The target is a predicted metal-dependent hydrolase from Hahella, possibly just one domain of it.

Target sequence: MTNNASAINLRTHPALDLQYQLLRSSRRKSVVIEVHRDQSVKVRAPLRVSQRDIHRLLGEKIHWIRMQQHKQALLPQPQQAPGYTADSRHYFMGAEFSLTYQSGLRTLALTEDGRICLPGRYQENPAQAEKYLNTWYRNQAQVLLEERLALWNERIAAWNVVQPTLRLRVMRRYWGSCNRKGMITLNVNLVKIPLPLMDYVVTHELCHLREMNHSPRFYALQEQLLPEWRSLRKEIRLWEQRVLP

Starting nanobody (VHH), numbered sequentially along the chain: QVQLQESGGGLVQAGGSLRLSCAASGRTSNILMMGWFRQAPGKEREFVATIRRYSGKTYYTDSVKGRFTISRDNAKNTVYLQMNSLKPDDTAVYYCAAALAINDDFYRREVYNYWGQGTQVTVSS

Folding the sequences together gives this model.
């Protein structure tokens, strides 16, 4: 749960090379085995389930556990938040750029050799550099996401749904949301990932104008707009690790 | 890596028309604006027209408004400049340009990341 591991919370299966955390609750009726992103294993169990029964279950599920751990290991590790010093790495539209500072530059410039150049006056003030770069990202996101939303909204004209409005937010957990009034909130960080993935999120939120639940009917609507939506969903999970805190 | 290739330049009499084309190849999905600049002999390269790739919004320098039309075909990664009612003052090398970001200073060449080799347009009196 925290950035500290406690030895008291860790258990070892006597016959398997497996460490796990045991969490008991009076509200649980069954044992649940979770494999987390860092490949750690948690077991959530009712109070009355013996440790011997837990170990038997872990033995029965060990191949599944190892398969899940392997799948998590293949995902890119979450990146630390980027810094604002020279050579720090930042994304824009799926391309990775290194940050530089240039004397005499009036406004941010992108270069063909993969740099984001900031005005040199910000080099000695990382808080101002961060604010400047984040304002630039928000401005790019506003224009791009308004254009993408308008494009896709034209394609759903026959759905006879409420006309969406757009709000931008920096969000930690979600790429976007849609409320019942047709307010679509999109994450500013979308501007850092490839355009097809931006479209995946935009079309996902537009489908909520007609289907609030993620039912088969919802996914039929999304498939109508983006036939490749399944692969895009898989790909955007990889980008979450690169660009979301 | 984006490469831009212009075509369609040539010699035309005043009052005539030409259509310039610029095809982009390489990693074109990140291009957000494409446009045209021109450079007459002895003068600086100057803005002519630009188009936002996805919205299609267009911008023109005043001297070409009503005579030139910029358009795009995103399926072909190509932009066009239709030049009508040409004048001798339009004689220049025309350069295609592409930008990786949207910028309000779209008139400035420093905003554009990629450039073509240029195509000569000559308008005789």
């Amino acid at each position: 749960m925290t950035n500290n591991a406690s030895a008291i919370n860790l258990r070892t299966h006597p016959a398997l090379d497996l460490q796990y955390q045991l969490l008991r609750s009076s509200r649980r009726k069954s044992v649940v085995i979770e494999v987390h992103r860092d490949q750690s294993v948690k077991v959530r169990a009712p109070l009355r389930v013996s440790q011997r029964d837990i170990h038997r279950l872990l033995g029965e599920k060990i191949h599944w556990i190892r398969m899940q751990q392997h799948k998590q290991a293949l995902l890119p590790q979450p990146q630390q938040a980027p810094g604002y010093t020279a050579d720090s790495r930042h994304y824009f539209m799926g391309a990775e750029f290194s940050l530089t500072y240039q004397s005499g530059l009036r406004t941010l410039a992108l270069t063909e050799d993969g740099r984001i150049c900031l005005p040199g006056r910000y080099q000695e003030n990382p808080a101002q550099a961060e604010k400047y770069l984040n304002t630039w990202y928000r401005n790019q996101a506003q224009v791009l996401l308004e254009e993408r939303l308008a494009l896709w909204n034209e394609r759903i004209a026959a759905w006879n749904v409420v006309q969406p409005t757009l709000r931008l937010r920096v969000m930690r957990r979600y790429w976007g949301s849609c409320n019942r009034k047709g307010m679509i909130t999109l994450n500013v960080n979308l501007v850092k990932i490839p355009l097809p993935l931006m479209d995946y999120v935009v079309t996902h939120e537009l489908c909520h104008l007609r289907e609030m639940n993620h039912s088969p009917r919802f996914y039929a609507l999304q498939e109508q707009l983006l036939p490749e939506w399944r692969s895009l969903r898989k790909e955007i999970r990889l980008w979450e690790q690169r660009v979301l805190p | 890596q984006v490469q831009l290739q212009e075509s369609g330049g040539g010699l035309v009499q005043a009052g005539g028309s030409l259509r310039l084309s610029c095809a982009a190849s390489g990693r074109t999905s990140n291009i957000l604006m494409m446009g045209w600049f021109r450079q007459a002999p002895g003068k600086e390269r100057e803005f002519v027209a630009t188009i936002r790739r996805y919205s299609g919004k267009t911008y023109y320098t005043d001297s070409v408004k009503g005579r030139f039309t910029i358009s795009r075909d995103n399926a072909k990664n190509t932009v066009y400049l239709q030049m009508n009612s040409l004048k001798p003052d339009d004689t220049a090398v025309y350069y295609c340009a592409a930008a990786l970001a949207i910028n309000d200073d779209f008139y400035r060449r420093e905003v554009y990341n990629y450039w073509g080799q240029g195509t000569q347009v000559t308008v005789s009196s």

All structures and outcomes here are computed predictions, and none has been checked by experiment.

## Round 1: D104E

D104E lengthens an acidic side chain in the binder's CDR3, where D104 has no lasting contact with the target. Predicted binding stays about the same, and the starting sequence remains the working design.

E104 also finds no partner, which probably explains the indifference. Elsewhere, binder L32 loses touch with target L144 at no apparent cost.

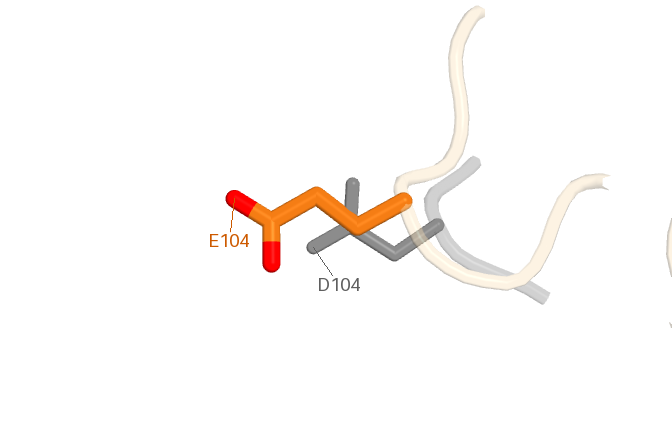
D104E, with the old side chain in gray and the new one in orange; target residues, blue in these close-ups, are too distant to be drawn here. These views use one predicted model apiece and draw its polar contacts as dashes; a bond that most other predictions lack is treated as absent in the text.

## Round 2: S55T

S55 in CDR2 lies against the target's helical E147 and hydrogen bonds to it. S55T keeps the hydroxyl and adds a methyl group. The change is expected to hurt and is dropped.

T55 still touches E147, but the hydrogen bond is gone, and a new contact between binder A101 and target F92 does not compensate. The branched side chain may be unable to aim its hydroxyl as serine does.

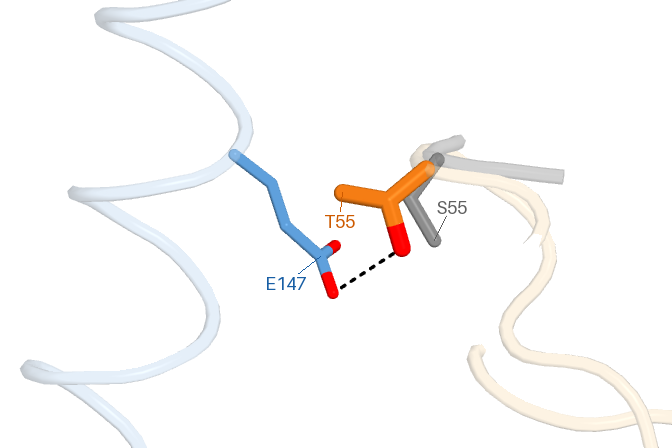
S55T beside target E147.

## Round 3: A101K

A101K puts a long, positively charged side chain in CDR3, where A101 only grazes target F92, L110, W136 and Q140. The variant is predicted to bind far worse, so alanine stays.

The binder can no longer be placed reliably on the target, leaving no new contacts to inspect. A likely reason is that this patch is mostly hydrophobic, and lysine would have to bury its charge without an acidic partner.

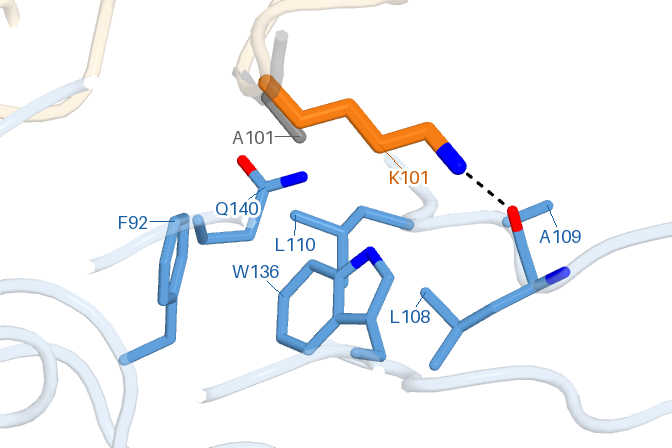
A101K with target F92, L108, A109, L110, W136 and Q140.

## Round 4: S29Y+R52L

S29Y enlarges a CDR1 residue that has no regular target contact, while R52L replaces the CDR2 arginine that forms a salt bridge with target E147. Together they are expected to hurt badly, and neither is kept.

The prediction does not settle on a binding position. Losing the salt bridge is a plausible cause, since leucine cannot pair with a carboxylate, but the bulky Y29 could also contribute.

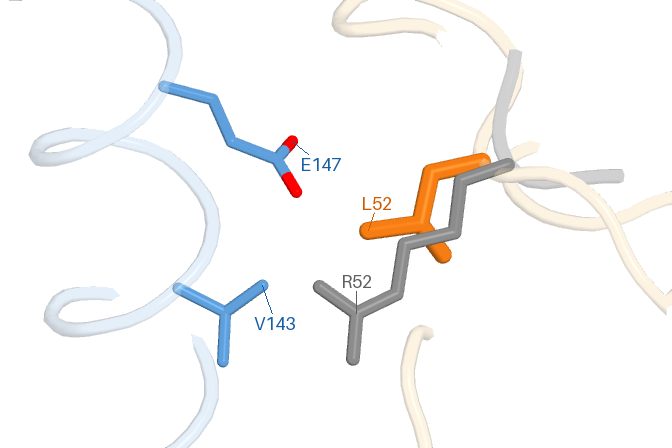
R52L near target V143 and E147.

## Round 5: I102P

I102 in CDR3 hydrogen bonds through its backbone to target Q140 and rests its side chain on V143 and L144 of the same helix. With I102P, the design is predicted to bind much worse, and the change is discarded.

No dependable arrangement of the complex emerges. Proline has no backbone NH and restricts the shape of the loop, so it may disrupt both the bond to Q140 and the fit against the helix.

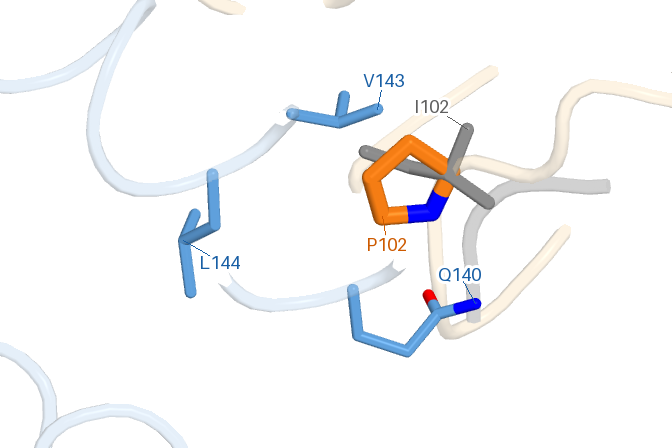
I102P facing target Q140, V143 and L144.

## Round 6: V111P

V111P places a proline later in CDR3, at a residue with no persistent contact to the target. It is expected neither to help nor to hurt, and the working design keeps valine.

P111 stays clear of the target as well. The loop seems to tolerate proline here, where there is no direct interaction to lose.

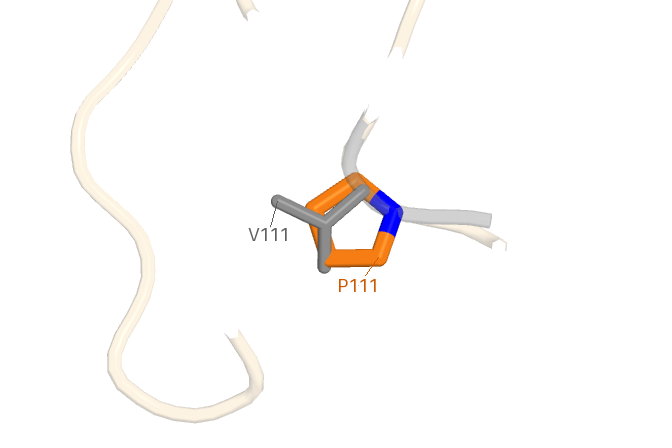
V111P, with no target residue near enough to show.

## Round 7: L32Y+I102L

L32Y enlarges the CDR1 leucine that sits against target F92, M93 and L144. I102L reshapes the CDR3 residue that bonds to Q140 and touches V143 and L144. Predicted binding is far worse for the pair, which is set aside.

The binder's position becomes uncertain. Tyrosine may crowd the space around position 32, or leucine may fit the helix poorly, but this round cannot separate the two.

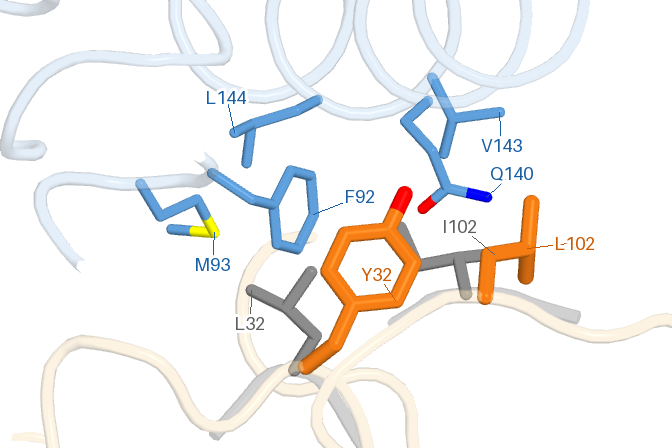
L32Y+I102L with target F92, M93, Q140, V143 and L144.

## Round 8: I102T+R108S

I102T puts a smaller, polar residue against target Q140, V143 and L144. R108S removes a CDR3 positive charge that lies close to the target's own R106. This combination is predicted to bind worse, so the starting sequence still stands.

T102 keeps the backbone bond to Q140, adds another hydrogen bond to it and still touches V143, but no longer reaches L144. S108 has no lasting contact, and binder A101 settles against target F92. Removing a charge repulsion should be favorable, so reduced coverage of the helix is the likelier cost, though neither change is tried alone.

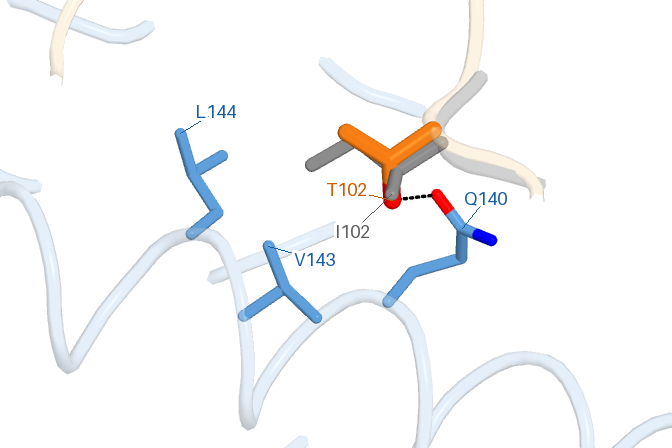
I102T next to target Q140, V143 and L144.

## Round 9: A101Y+D105E

Both changes fall in CDR3. A101Y puts a large aromatic residue where alanine only brushes target F92, L110, W136 and Q140, and D105E extends an aspartate that has no steady partner. The pair is expected to help, and it becomes the working design.

Y101 nestles against target F92, A109, L110 and W136, while E105 forms a salt bridge with target R106. The ring appears to fill a hydrophobic space that alanine leaves open, and glutamate's extra length probably brings its charge within reach of the arginine. Either or both could account for the gain.

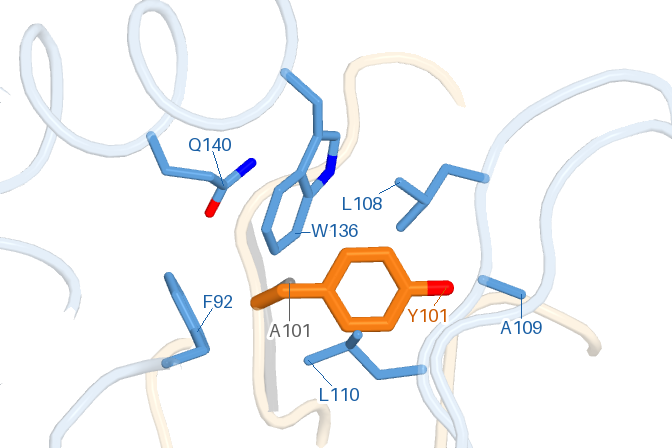
A101Y among target F92, L108, A109, L110, W136 and Q140.

## Round 10: I102Y

In the new working design, binder I102 keeps its backbone bond to target Q140, but its side chain leans only on V143. I102Y is predicted to bind far better and is carried forward.

Y102 preserves the backbone bond, lies across Q140, V143 and L144, and hydrogen bonds to E147. Tyrosine seems well matched to this helix, with a ring to cover the nonpolar surface and a hydroxyl to meet the acid beyond it. Binder Y54 also gains contact with target L144 and E147, and binder N103 now hydrogen bonds to target T107.

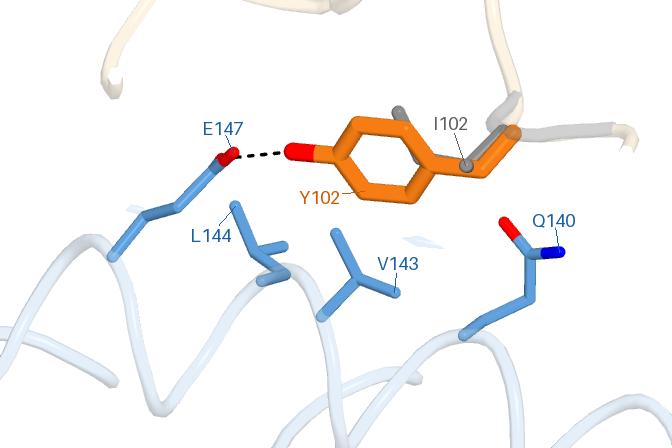
I102Y along target Q140, V143, L144 and E147.

## Round 11: Y101F

Y101F removes just the hydroxyl from the binder tyrosine that sits among target F92, A109, L110 and W136. The change is expected to hurt severely, so Y101 is retained.

F101 still touches F92, L110 and W136, but trades A109 for L108. Elsewhere, binder N30 loses its hydrogen bond to the backbone of target M93, N103 loses its bond to T107, and Y54 leaves E147. Y101 shows no hydrogen bond of its own, so the local contacts do not explain the size of the loss. The hydroxyl may help seat the ring, and with it the rest of the binder.

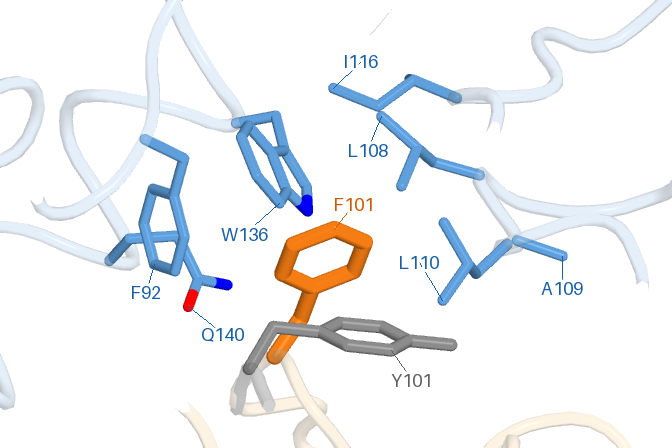
Y101F with target F92, L108, A109, L110, I116, W136 and Q140.

## Round 12: D104E

D104E is now tried on the design carrying Y101, Y102 and E105, where D104 still has no steady target contact. The predicted effect is negligible, and aspartate stays.

As in round 1, E104 engages nothing on the target. A longer acid probably offers little without a partner in reach.

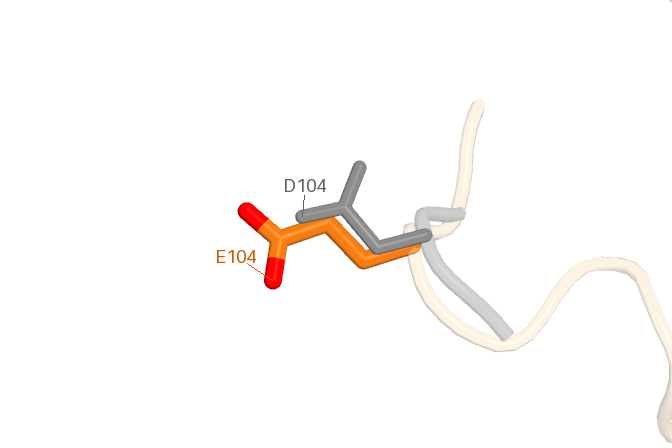
D104E, with no target residue within drawing distance.

## Round 13: F106Y

F106Y adds a hydroxyl to the binder's F106, a CDR3 residue that does not regularly touch the target. The variant is predicted to bind about as well as the working design and is not adopted.

Y106 makes no lasting contact either, so the added polar group apparently has nothing to gain at the interface.

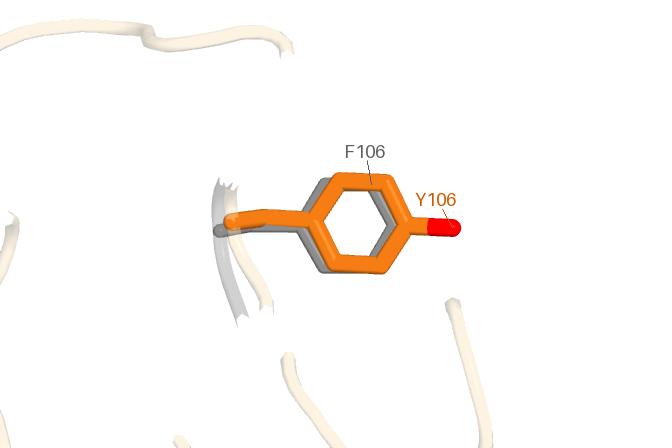
F106Y, too far from the target for any of its residues to appear.

## Round 14: N103P

Binder N103 hydrogen bonds to T107 in a target loop, and N103P replaces it with a rigid, nonpolar ring. Predicted binding is essentially unchanged, and the working design keeps asparagine.

P103 gives up the bond and forms no steady contact in its place. The link to T107 may be worth little, or a stiffer loop may offset its loss.

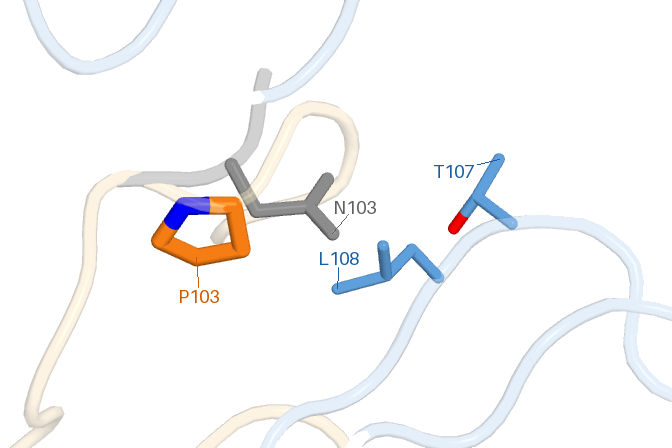
N103P near target T107 and L108.

## Round 15: Y102I+N103P

Y102I restores isoleucine where tyrosine covers target Q140, V143 and L144 and bonds to E147. N103P again replaces the binder's partner for T107. This design is predicted to bind far worse, and both changes are rejected.

I102 retains only the backbone bond to Q140 and contact with V143, while P103 has no steady partner. Binder N30 loses its bond to the M93 backbone, and Y54 comes away from L144. Since N103P alone is neutral, losing the tyrosine is probably the main cause, in agreement with round 10.

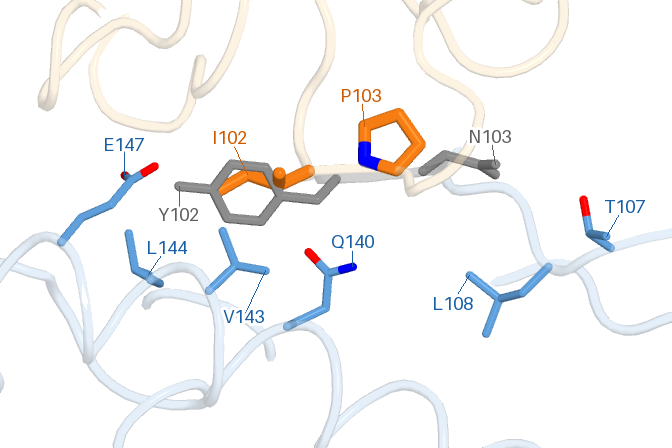
Y102I+N103P with target T107, L108, Q140, V143, L144 and E147.

## The final design

The best design overall is the one from round 10, carrying A101Y+I102Y+D105E. It is predicted to bind far better than the starting nanobody, and its interface is modelled with confidence.

Final sequence: QVQLQESGGGLVQAGGSLRLSCAASGRTSNILMMGWFRQAPGKEREFVATIRRYSGKTYYTDSVKGRFTISRDNAKNTVYLQMNSLKPDDTAVYYCAAALYYNDEFYRREVYNYWGQGTQVTVSS

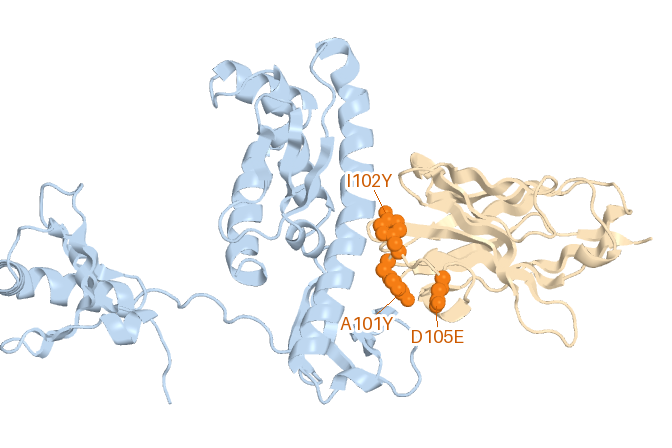
The whole final complex, with the target in pale blue, the binder in pale orange and the side chains that differ from the start as orange spheres.

## What this target wants

The predictions favor adjacent tyrosines in CDR3. Binder Y101 fills the hydrophobic patch at target F92, A109, L110 and W136, where even phenylalanine is a poor substitute. Y102 holds Q140 through its backbone, covers V143 and L144, and reaches E147 with its hydroxyl.

Around these, the predictions favor serine at binder position 55 to hydrogen bond with target E147. Glutamate at 105 suits target R106, although its benefit is never isolated. Binder N30 and L32 at target M93, Y54 at L144, E147, R148 and L195, N113 at the L110 backbone and Y114 at E112 also line the modelled interface, but none is tested alone.

Changes to avoid are lysine at 101, threonine at 55, and proline or a return to isoleucine at 102. S29Y+R52L, L32Y+I102L and I102T+R108S are disfavored as pairs. The substitutions tried singly at binder positions 103, 104, 106 and 111 make little predicted difference.